One arginine gives this stretch of the target its character: a positive charge set among leucines, isoleucines and valines. A binder here has to answer that charge and also cover the greasy surface around it. The target is a Trm112 family protein from a Planctomycetales bacterium, possibly one domain of it, and the binder is an antibody Fv. Every structure here is modelled, and every effect on binding is a prediction drawn from those models, not a measurement.

Target sequence: MVNIADELLLRLQCPVTRQPLLNAKPHVLDRANDLINERKLTNRSGETVEDGLEHGLIDQAGLWLYAIRDGIVCLLADEAIALNHIGIQQDEAKE

Starting design, heavy and light chains: VH: EVQLVESGGGLVQPGGSLRLSCAASGFTFSIYAMHWVRQAPGKGLEWVASIDPINGGTSYADSVKGRFTISADTSKNTAYLQMNSLRAEDTAVYYCARSAIFLLRGGDIVPVLRYWGQGTLVTVSS VL: DIQMTQSPSSLSASVGDRVTITCRASQSISNELAWYQQKPGKAPKLLIYSASRLLSGVPSRFSGSRSGTDFTLTISSLQPEDFATYYCQQLYSYPWTFGQGTKVEIK

Predicted complex (target, then binder):
Amino acid sequence: MVNIADELLLRLQCPVTRQPLLNAKPHVLDRANDLINERKLTNRSGETVEDGLEHGLIDQAGLWLYAIRDGIVCLLADEAIALNHIGIQQDEAKE
Amino acid sequence: EVQLVESGGGLVQPGGSLRLSCAASGFTFSIYAMHWVRQAPGKGLEWVASIDPINGGTSYADSVKGRFTISADTSKNTAYLQMNSLRAEDTAVYYCARSAIFLLRGGDIVPVLRYWGQGTLVTVSS
Amino acid sequence: DIQMTQSPSSLSASVGDRVTITCRASQSISNELAWYQQKPGKAPKLLIYSASRLLSGVPSRFSGSRSGTDFTLTISSLQPEDFATYYCQQLYSYPWTFGQGTKVEIK
């Protein structure tokens, strides 16, 4: 797993919660990708998420997931993925 | 609703000064970089200045360096462009913009201008 | 400074035509290029970033590609709402620079 360096994370912020961002753990990515493969995952705007996540960032509160694909970080509130909608509780997301 | 709103434009004489504001509303004022881009009437886009609100780092186009100062007040969700020693060629619509999309480049992030305001017109004429 | 040479400066085309707009960078900029659409009296609107990635909500008739320092925006089947001026922008280094713009007129 290739994480975003801590010094770069300091320059980013969750667009919904204004909290710091953390690298998503593998189990979060696996769960999100399972739902994406089944075409059952929607983002905050209600659009179906069609492409899998190579990596991801979550906010420190463990509420929102942001995709990282092909070296691109999209911190768009409308594209955020709610962690509770993929069955991940706040404390569980950070384990 | 996501909005960037520029204000402070108007008519000013050559040699005069003007301060533009860019207020963010309807979303978190990001600690991401803020940018000013201008467009002279009937002309193309020209980047003017950028600021990183966290570390205060600034960059300027050569055409405005020494005359314009970009600043930000994160407590007010507002960026500013102080324009001094104005010239006729500074006449333009001034847009503010900010990123929400970043390209990863080794040890750095590259902001992409996702959100744009509707602009404020600055006219420098005697 | 990195110069972005955009061509053509203007073009006229019919609805349904394939339109191609080119930007050439004066040095390597990797994939760090964006395309914008601007309609009269409006702010620029991001279409494409990272040379080829389409922003969500932008019609799929728009596409971008890169070959070395040459970047291309293509509209596969021009629609009446595509009347606009298009700009490329390099994101590689400050000062950020834009192409001169391409005005697309619909006959």
């Amino acid at each position: 797993m290739v994480n975003i360096a801590d010094e770069l994370l300091l320059r980013l912020q969750c667009p919904v919660t204004r909290q710091p961002l953390l690298n998503a753990k593998p189990h979060v990515l696996d769960r999100a990708n399972d739902l994406i493969n089944e075409r059952k995952l929607t983002n905050r705007s209600g659009e179906t998420v069609e492409d899998g996540l190579e990596h991801g960032l979550i906010d420190q509160a463990g509420l929102w997931l942001y995709a990282i694909r092909d070296g691109i970080v999209c911190l768009l509130a409308d594209e955020a993925i709610a962690l509770n909608h993929i069955g991940i509780q706040q404390d569980e997301a950070k384990e | 609703e996501v909005q960037l709103v520029e204000s402070g434009g108007g008519l000013v004489q050559p040699g005069g000064s003007l301060r533009l504001s860019c207020a963010a509303s309807g979303f978190t004022f990001s600690i991401y970089a803020m940018h000013w881009v201008r467009q002279a009437p009937g002309k193309g886009l020209e980047w003017v200045a950028s600021i990183d609100p966290i570390n205060g780092g600034t960059s300027y186009a050569d055409s405005v360096k020494g005359r314009f100062t970009i600043s930000a007040d994160t407590s007010k969700n507002t960026a500013y462009l102080q324009m001094n020693s104005l010239r006729a060629e500074d006449t333009a619509v001034y847009y503010c913009a900010r990123s929400a999309i970043f390209l990863l480049r080794g040890g750095d992030i590259v902001p992409v201008l996702r959100y744009w305001g509707q602009g404020t017109l600055v006219t420098v004429s005697s | 400074d990195i110069q972005m040479t955009q061509s053509p400066s203007s073009l006229s085309a019919s609805v349904g035509d394939r339109v191609t707009i080119t930007c050439r960078a004066s040095q390597s900029i990797s994939n760090e290029l964006a395309w914008y659409q601007q309609k009269p009296g409006k702010a620029p609107k991001l279409l494409i970033y990272s040379a080829s990635r389409l922003l969500s909500g932008v019609p799929s008739r728009f596409s971008g590609s890169r070959s070395g320092t040459d970047f291309t925006l293509t509209i596969s089947s021009l629609q009446p709402e595509d009347f606009a001026t298009y700009y490329c922008q390099q994101l590689y280094s400050y000062p950020w620079t834009f192409g001169q713009g391409t005005k697309v007129e619909i006959k």

Residues are numbered sequentially along each chain. The arginine is target Arg11, on a helix. In the starting model, heavy Asp108 forms a salt bridge with it, while heavy CDR-H3 runs beside the target's Gly71 to Leu75 stretch, held by backbone hydrogen bonds. Light CDR-L2 covers the edge near Ile72 and Glu47. Each round tests substitutions on the best design so far.

## Round 1: heavy position 102

The substitution is heavy phenylalanine 102 to tyrosine, in the middle of CDR-H3. It is predicted to be harmless, coming out level, so the best design so far keeps phenylalanine. Phe102 rests against target Leu12 and Leu75, and its backbone hydrogen-bonds with that of Val73. Tyr102 keeps all of this, probably because both side chains offer an aromatic ring.

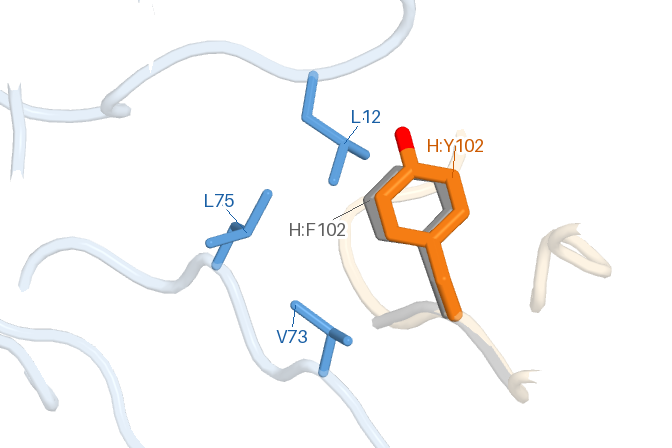
Heavy phenylalanine 102 to tyrosine beside target Leu12, Val73 and Leu75; the old side chain is gray, the new one orange and the target's residues blue. Throughout, dashed lines are the polar contacts of just the one model drawn; only those that persist from model to model count as bonds in the text.

## Round 2: four sites on two chains

Four substitutions arrive together: heavy serine 30 to lysine, leucine 103 to glycine and isoleucine 109 to valine, with light tyrosine 49 to histidine. The set is predicted to be strongly harmful and is dropped. Before the change, Leu103 and light Tyr49 both cover target Ile72, Ile109 nestles among Leu8, Arg11 and Leu12, and Ser30 only grazes Gln13. The variant has no trustworthy modelled placement, so its new contacts can't be read. Glycine has no side chain to cover Ile72, which may contribute, but the four effects can't be separated.

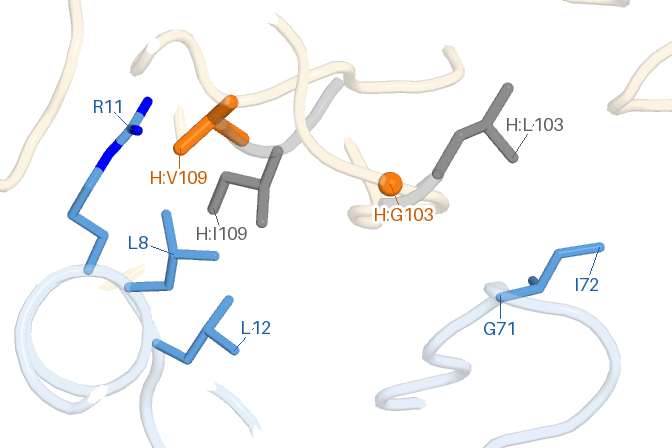
Heavy isoleucine 109 to valine and leucine 103 to glycine, laid onto the earlier design's pose, near target Leu8, Arg11, Leu12, Gly71 and Ile72.

## Round 3: position 102 again, with company

Heavy phenylalanine 27 becomes asparagine, isoleucine 54 becomes leucine and phenylalanine 102 becomes tyrosine, while light tyrosine 94 becomes threonine. Together they come out ahead in the prediction, and all four are carried forward. Leu54, in CDR-H2, now touches target Leu12 as well as Arg11, and Tyr102 adds Val73 to its neighbors. Asn27 makes only passing contact, and light position 94 has no lasting contact before or after. Tyrosine 102 alone made no difference in round 1, so the gain probably depends on the other changes or on the combination.

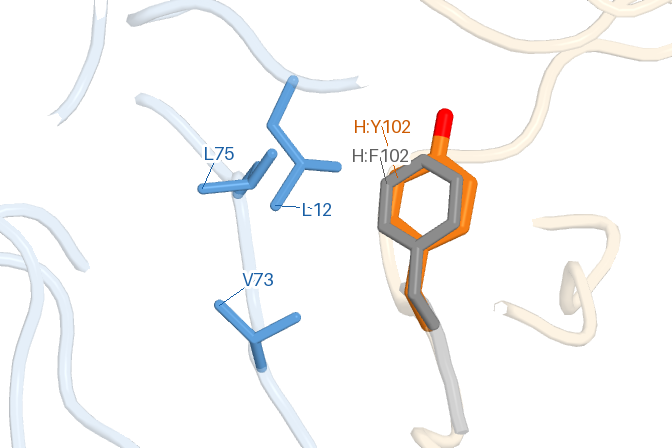
Heavy phenylalanine 102 to tyrosine with target Leu12, Val73 and Leu75.

## Round 4: four heavy-chain sites

The substitutions are heavy asparagine 27 to tryptophan, asparagine 55 to glutamate, alanine 100 to tyrosine and tyrosine 102 to phenylalanine. The group is predicted to be harmful, and none is kept. Ala100 normally sits against target Leu76 and shares a backbone hydrogen bond with Leu75. Asn55 grazes Arg11, where a glutamate's negative charge might look attractive. The model gives no reliable placement for the variant, so the contacts don't show which change does the damage.

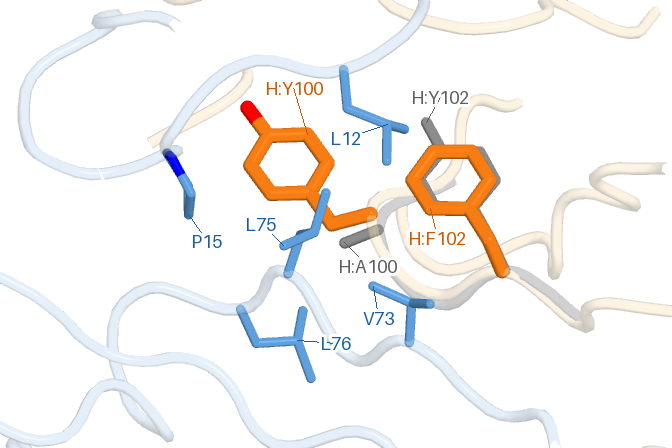
Heavy tyrosine 102 to phenylalanine and alanine 100 to tyrosine near target Leu12, Pro15, Val73, Leu75 and Leu76.

## Round 5: three heavy sites and one light

Heavy alanine 100 becomes serine, tyrosine 102 becomes alanine and tyrosine 115 becomes serine; light arginine 53 becomes lysine. The set is predicted to be strongly harmful, and the best design so far stands. Tyr102 had covered Leu12, Val73 and Leu75, Tyr115 had covered Leu76, and light Arg53 had paired with target Asp70. A likely factor is the loss of two aromatic rings from a greasy surface, though no single substitution can be blamed and the new pose is unreliable.

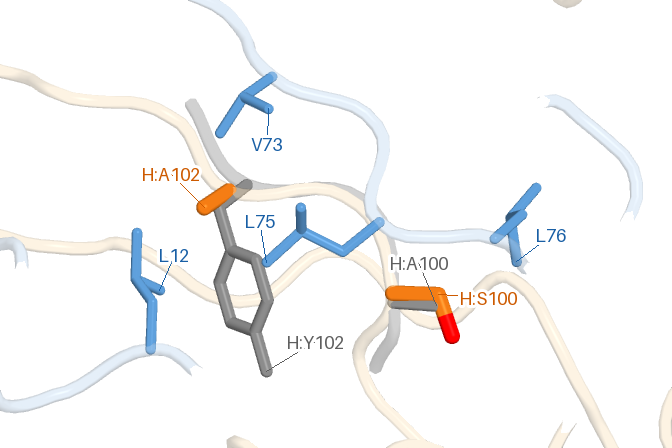
Heavy tyrosine 102 to alanine and alanine 100 to serine near target Leu12, Val73, Leu75 and Leu76.

## Round 6: one from each loop, and one more

All four substitutions are in the heavy chain: asparagine 27 to phenylalanine, tyrosine 32 to phenylalanine, leucine 54 to isoleucine and leucine 104 to isoleucine. The combination falls far behind in the prediction and is discarded. In the best design so far, the Tyr32 side chain hydrogen-bonds to the backbone of target Leu75, Leu54 touches Arg11 and Leu12, and Leu104 fits against Ile4, Gly71 and Val73. All four replacements are hydrophobic, so greasiness alone isn't enough. With no dependable pose, the cause stays open.

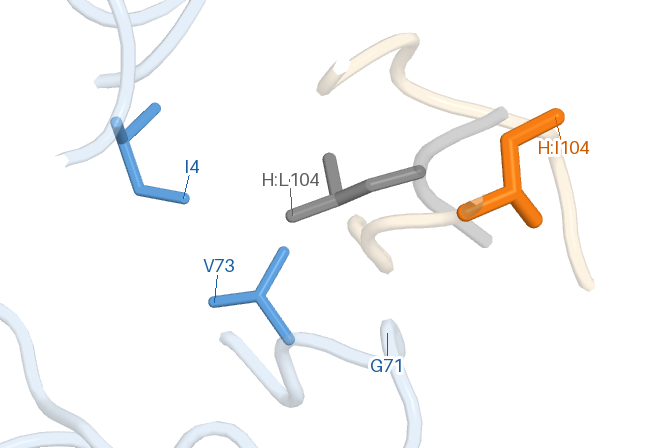
Heavy leucine 104 to isoleucine, laid onto the earlier design's pose, with target Ile4, Gly71 and Val73.

## Round 7: two sites on each chain

Heavy phenylalanine 29 becomes tyrosine and alanine 100 becomes proline; light serine 50 becomes arginine and serine 56 becomes histidine. The set is predicted to be harmless, level with the best design so far, which stays unchanged. Tyr29 gains a side-chain hydrogen bond to the backbone of target Pro15 and keeps its contact with Arg18. Light Arg50 gains bonds to the backbone of Asp70 and Gly71. Pro100 keeps the backbone bond with Leu75, and light His56 makes only passing contact. The contacts don't explain why the added bonds bring no predicted gain.

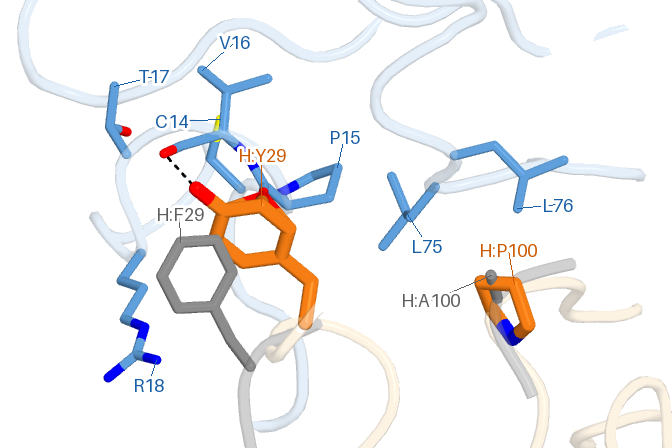
Heavy alanine 100 to proline and phenylalanine 29 to tyrosine near target Cys14, Pro15, Val16, Thr17, Arg18, Leu75 and Leu76.

## Round 8: heavy position 32

Heavy tyrosine 32 to phenylalanine, in CDR-H1, is tested alone. It is predicted to be helpful and is carried forward. Tyr32 had bonded to the backbone of target Leu75; Phe32 gives that up and lies against Gln13, Pro15 and Leu75. Elsewhere, Ile31 loses Gln13 and Leu103 loses its firm contact with Ile72. The less polar ring probably suits this mostly hydrophobic patch better. The result also suggests that this substitution did not sink round 6.

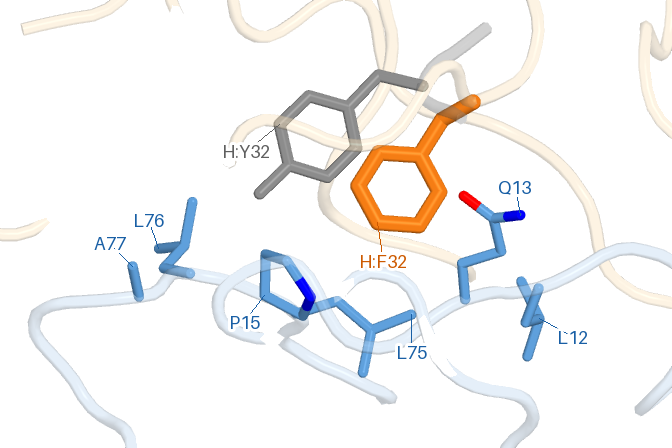
Heavy tyrosine 32 to phenylalanine near target Leu12, Gln13, Pro15, Leu75, Leu76 and Ala77.

## Round 9: heavy position 114

Heavy arginine 114 becomes tryptophan, near the end of CDR-H3. The substitution comes out behind in the prediction, so arginine stays. Arg114 has no lasting target contact, whereas Trp114 settles against Leu76. Meanwhile Phe32 loses its contact with Pro15. The bulky newcomer may disturb its surroundings, but the contacts explain the result only in part.

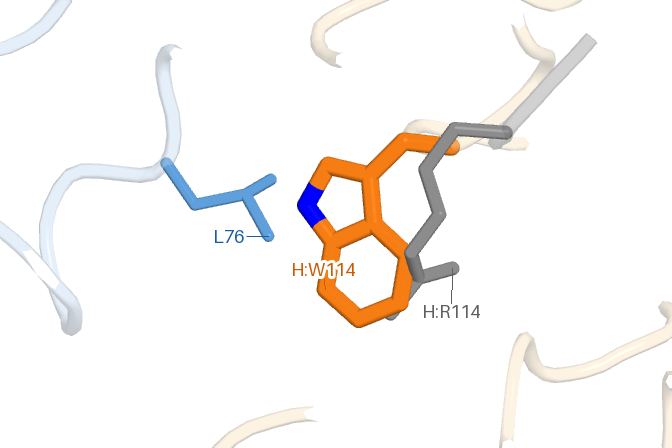
Heavy arginine 114 to tryptophan with target Leu76.

## Round 10: heavy position 115

Next door, heavy tyrosine 115 becomes arginine. This is predicted to be strongly harmful, and tyrosine is retained. Tyr115 covers target Leu76; Arg115 has no lasting contact at all. Ile31 regains Gln13, evidently too little to compensate. A charged side chain is probably a poor replacement for an aromatic ring beside leucine.

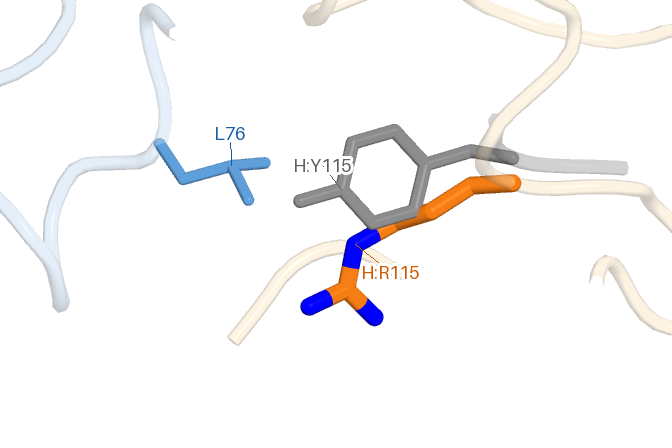
Heavy tyrosine 115 to arginine with target Leu76.

## Round 11: heavy positions 27 and 100

Heavy asparagine 27 becomes proline and alanine 100 becomes valine. The pair is predicted to be strongly harmful and goes no further. Position 27 has no lasting contact either way, but Val100 loses both the backbone bond with target Leu75 and the contact with Leu76. The whole pose shifts: heavy Asp52 loses its salt bridge with Arg11, and Leu54 loses Leu12. Valine's bulk may contribute, yet proline, also larger than alanine, was tolerated at 100 in round 7, so size alone doesn't settle it.

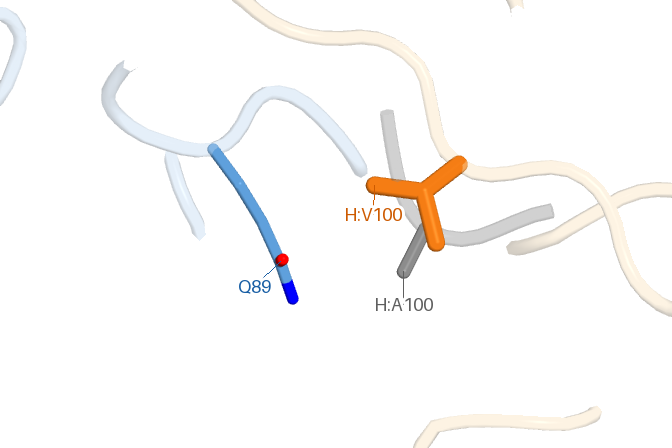
Heavy alanine 100 to valine, with the old binder laid onto the new pose, near target Gln89.

## Round 12: two sites on each chain

Heavy leucine 54 becomes methionine and tyrosine 102 becomes aspartate; light serine 50 becomes glutamine and arginine 53 becomes lysine. The set is predicted to be strongly harmful, and the best design so far is unchanged. Tyr102 sits against target Leu12 and Leu75, a setting where aspartate's negative charge is probably unwelcome. Leu54 touches Arg11, Leu12 and Gln13, and light Arg53 pairs with Asp70. The variant's pose is unreliable, and the four effects remain tangled.

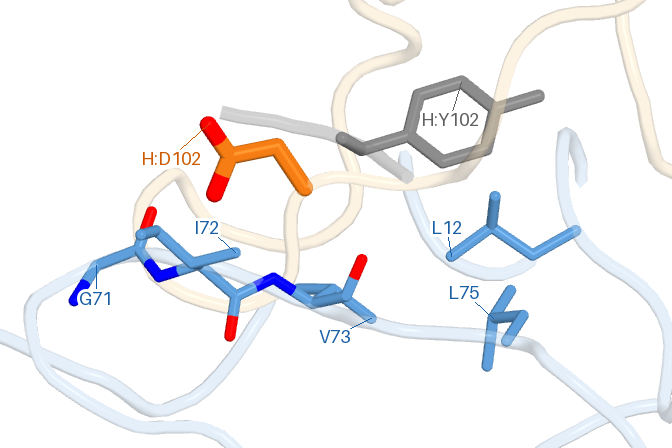
Heavy tyrosine 102 to aspartate, laid onto the earlier design's pose, near target Leu12, Gly71, Ile72, Val73 and Leu75.

## Round 13: heavy position 32 revisited

Heavy phenylalanine 32 becomes tryptophan. It is predicted to be harmful, and phenylalanine stays. Trp32 gains a side-chain hydrogen bond to the backbone of target Leu75 and touches Leu76, but gives up Phe32's contacts with Gln13, Pro15 and Leu75. Its larger ring system probably fits this spot less well.

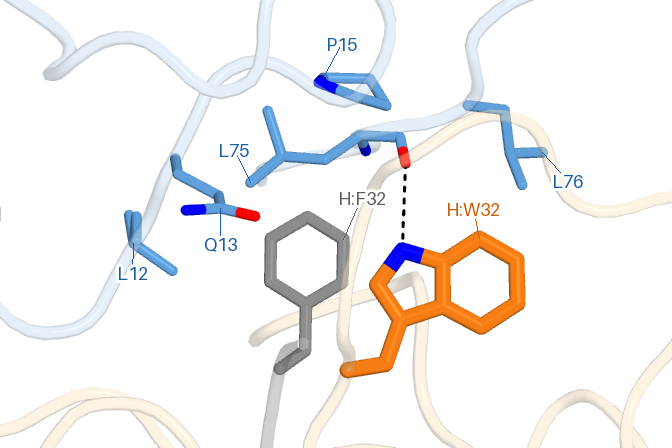
Heavy phenylalanine 32 to tryptophan near target Leu12, Gln13, Pro15, Leu75 and Leu76.

## Round 14: heavy positions 100 and 108

Heavy alanine 100 and aspartate 108 both become tyrosine. The pair is predicted to be strongly harmful and is rejected. Asp108 holds a salt bridge with target Arg11, which uncharged tyrosine can't replace; that loss is a likely contributor. Ala100 gives up its small side chain at the same time, so the blame can't be divided, and the new pose is untrustworthy.

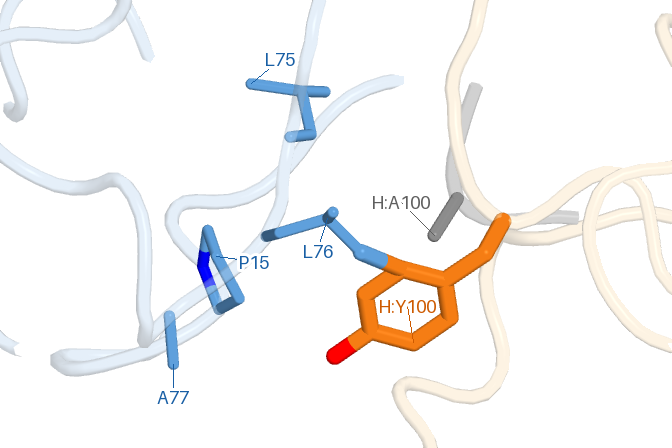
Heavy alanine 100 to tyrosine near target Pro15, Leu75, Leu76 and Ala77.

## Round 15: heavy position 104

Heavy leucine 104 becomes lysine. This single substitution is predicted to be strongly harmful, so leucine remains. Leu104 lies against target Ile4, Gly71 and Val73 and shares a backbone hydrogen bond with Gly71. Lysine's positive charge is probably costly in such hydrophobic company, although the model gives no dependable view of where it goes.

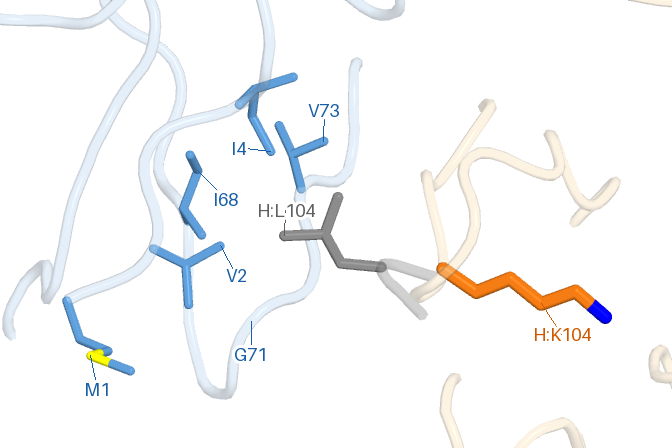
Heavy leucine 104 to lysine near target Met1, Val2, Ile4, Ile68, Gly71 and Val73.

## Round 16: heavy positions 103 and 114

Heavy leucine 103 becomes phenylalanine and arginine 114 becomes serine. The pair is predicted to be helpful, and both are carried forward. Leu103 had only grazed target Gly71 and Ile72; Phe103 lies firmly against Ile72, probably because its ring offers more hydrophobic surface. Position 114 has no lasting contact before or after, but its share of the gain isn't isolated. Light Ser56 also gains a hydrogen bond to Glu47, while Ile101 loses Cys74.

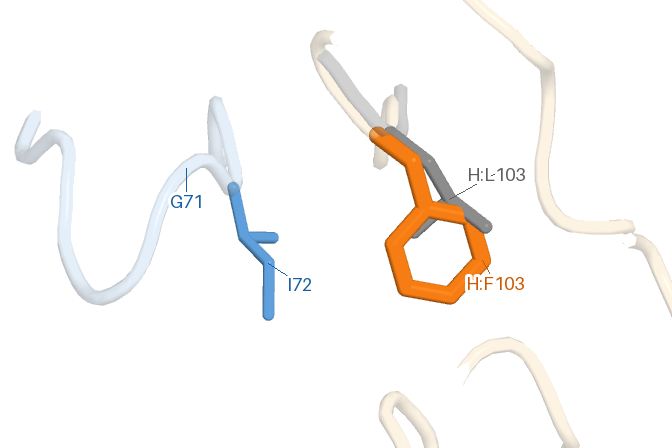
Heavy leucine 103 to phenylalanine with target Gly71 and Ile72.

## The best design overall

The design standing after round 16 is the best overall, predicted to be far ahead of the start, with a moderately confident modelled interface. It carries heavy Asn27, Phe32, Leu54, Tyr102, Phe103 and Ser114, and light Thr94.

Final design, heavy and light chains: VH: EVQLVESGGGLVQPGGSLRLSCAASGNTFSIFAMHWVRQAPGKGLEWVASIDPLNGGTSYADSVKGRFTISADTSKNTAYLQMNSLRAEDTAVYYCARSAIYFLRGGDIVPVLSYWGQGTLVTVSS VL: DIQMTQSPSSLSASVGDRVTITCRASQSISNELAWYQQKPGKAPKLLIYSASRLLSGVPSRFSGSRSGTDFTLTISSLQPEDFATYYCQQLYSTPWTFGQGTKVEIK

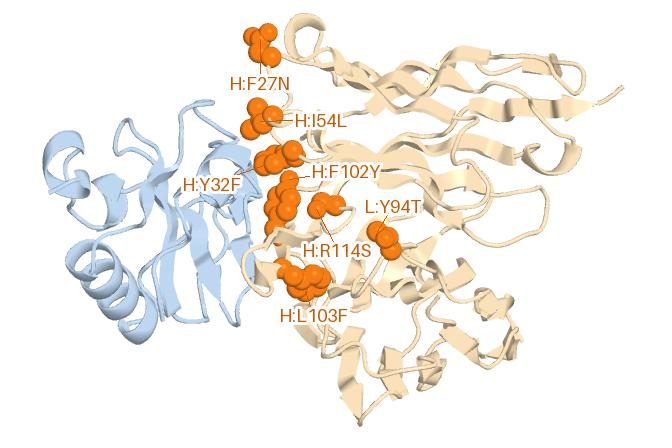
The whole final complex, with the target pale blue, the binder pale orange and the side chains that differ from the start shown as orange spheres.

## What this target wants from a binder

The predictions favor a hydrophobic heavy chain with charges placed only where the target answers them. The clearest lessons come from single substitutions. Position 32 favors phenylalanine over both tyrosine and tryptophan, position 104 wants leucine rather than lysine, and position 115 wants tyrosine rather than arginine. Position 102 accepts either phenylalanine or tyrosine; alanine and aspartate appear only in failing groups, so an aromatic there is a sensible but less certain choice.

Phenylalanine at 103 and leucine at 54 belong to winning combinations, which makes them promising rather than proven. Position 100 should be handled with care: proline is tolerated, while serine, valine and tyrosine appear only in sets that fall behind. At 114, avoid tryptophan.

For target Arg11, keep the negative charges of heavy Asp52 and Asp108. Asp52 was never substituted, and Asp108 was changed only alongside position 100, so their value is inferred mainly from the modelled salt bridges. On the light chain, Arg53 pairs with target Asp70, and both sets that swap it for lysine fail, though never in isolation. Finally, extra hydrogen bonds don't guarantee a gain: rounds 7 and 13 add them without any predicted improvement.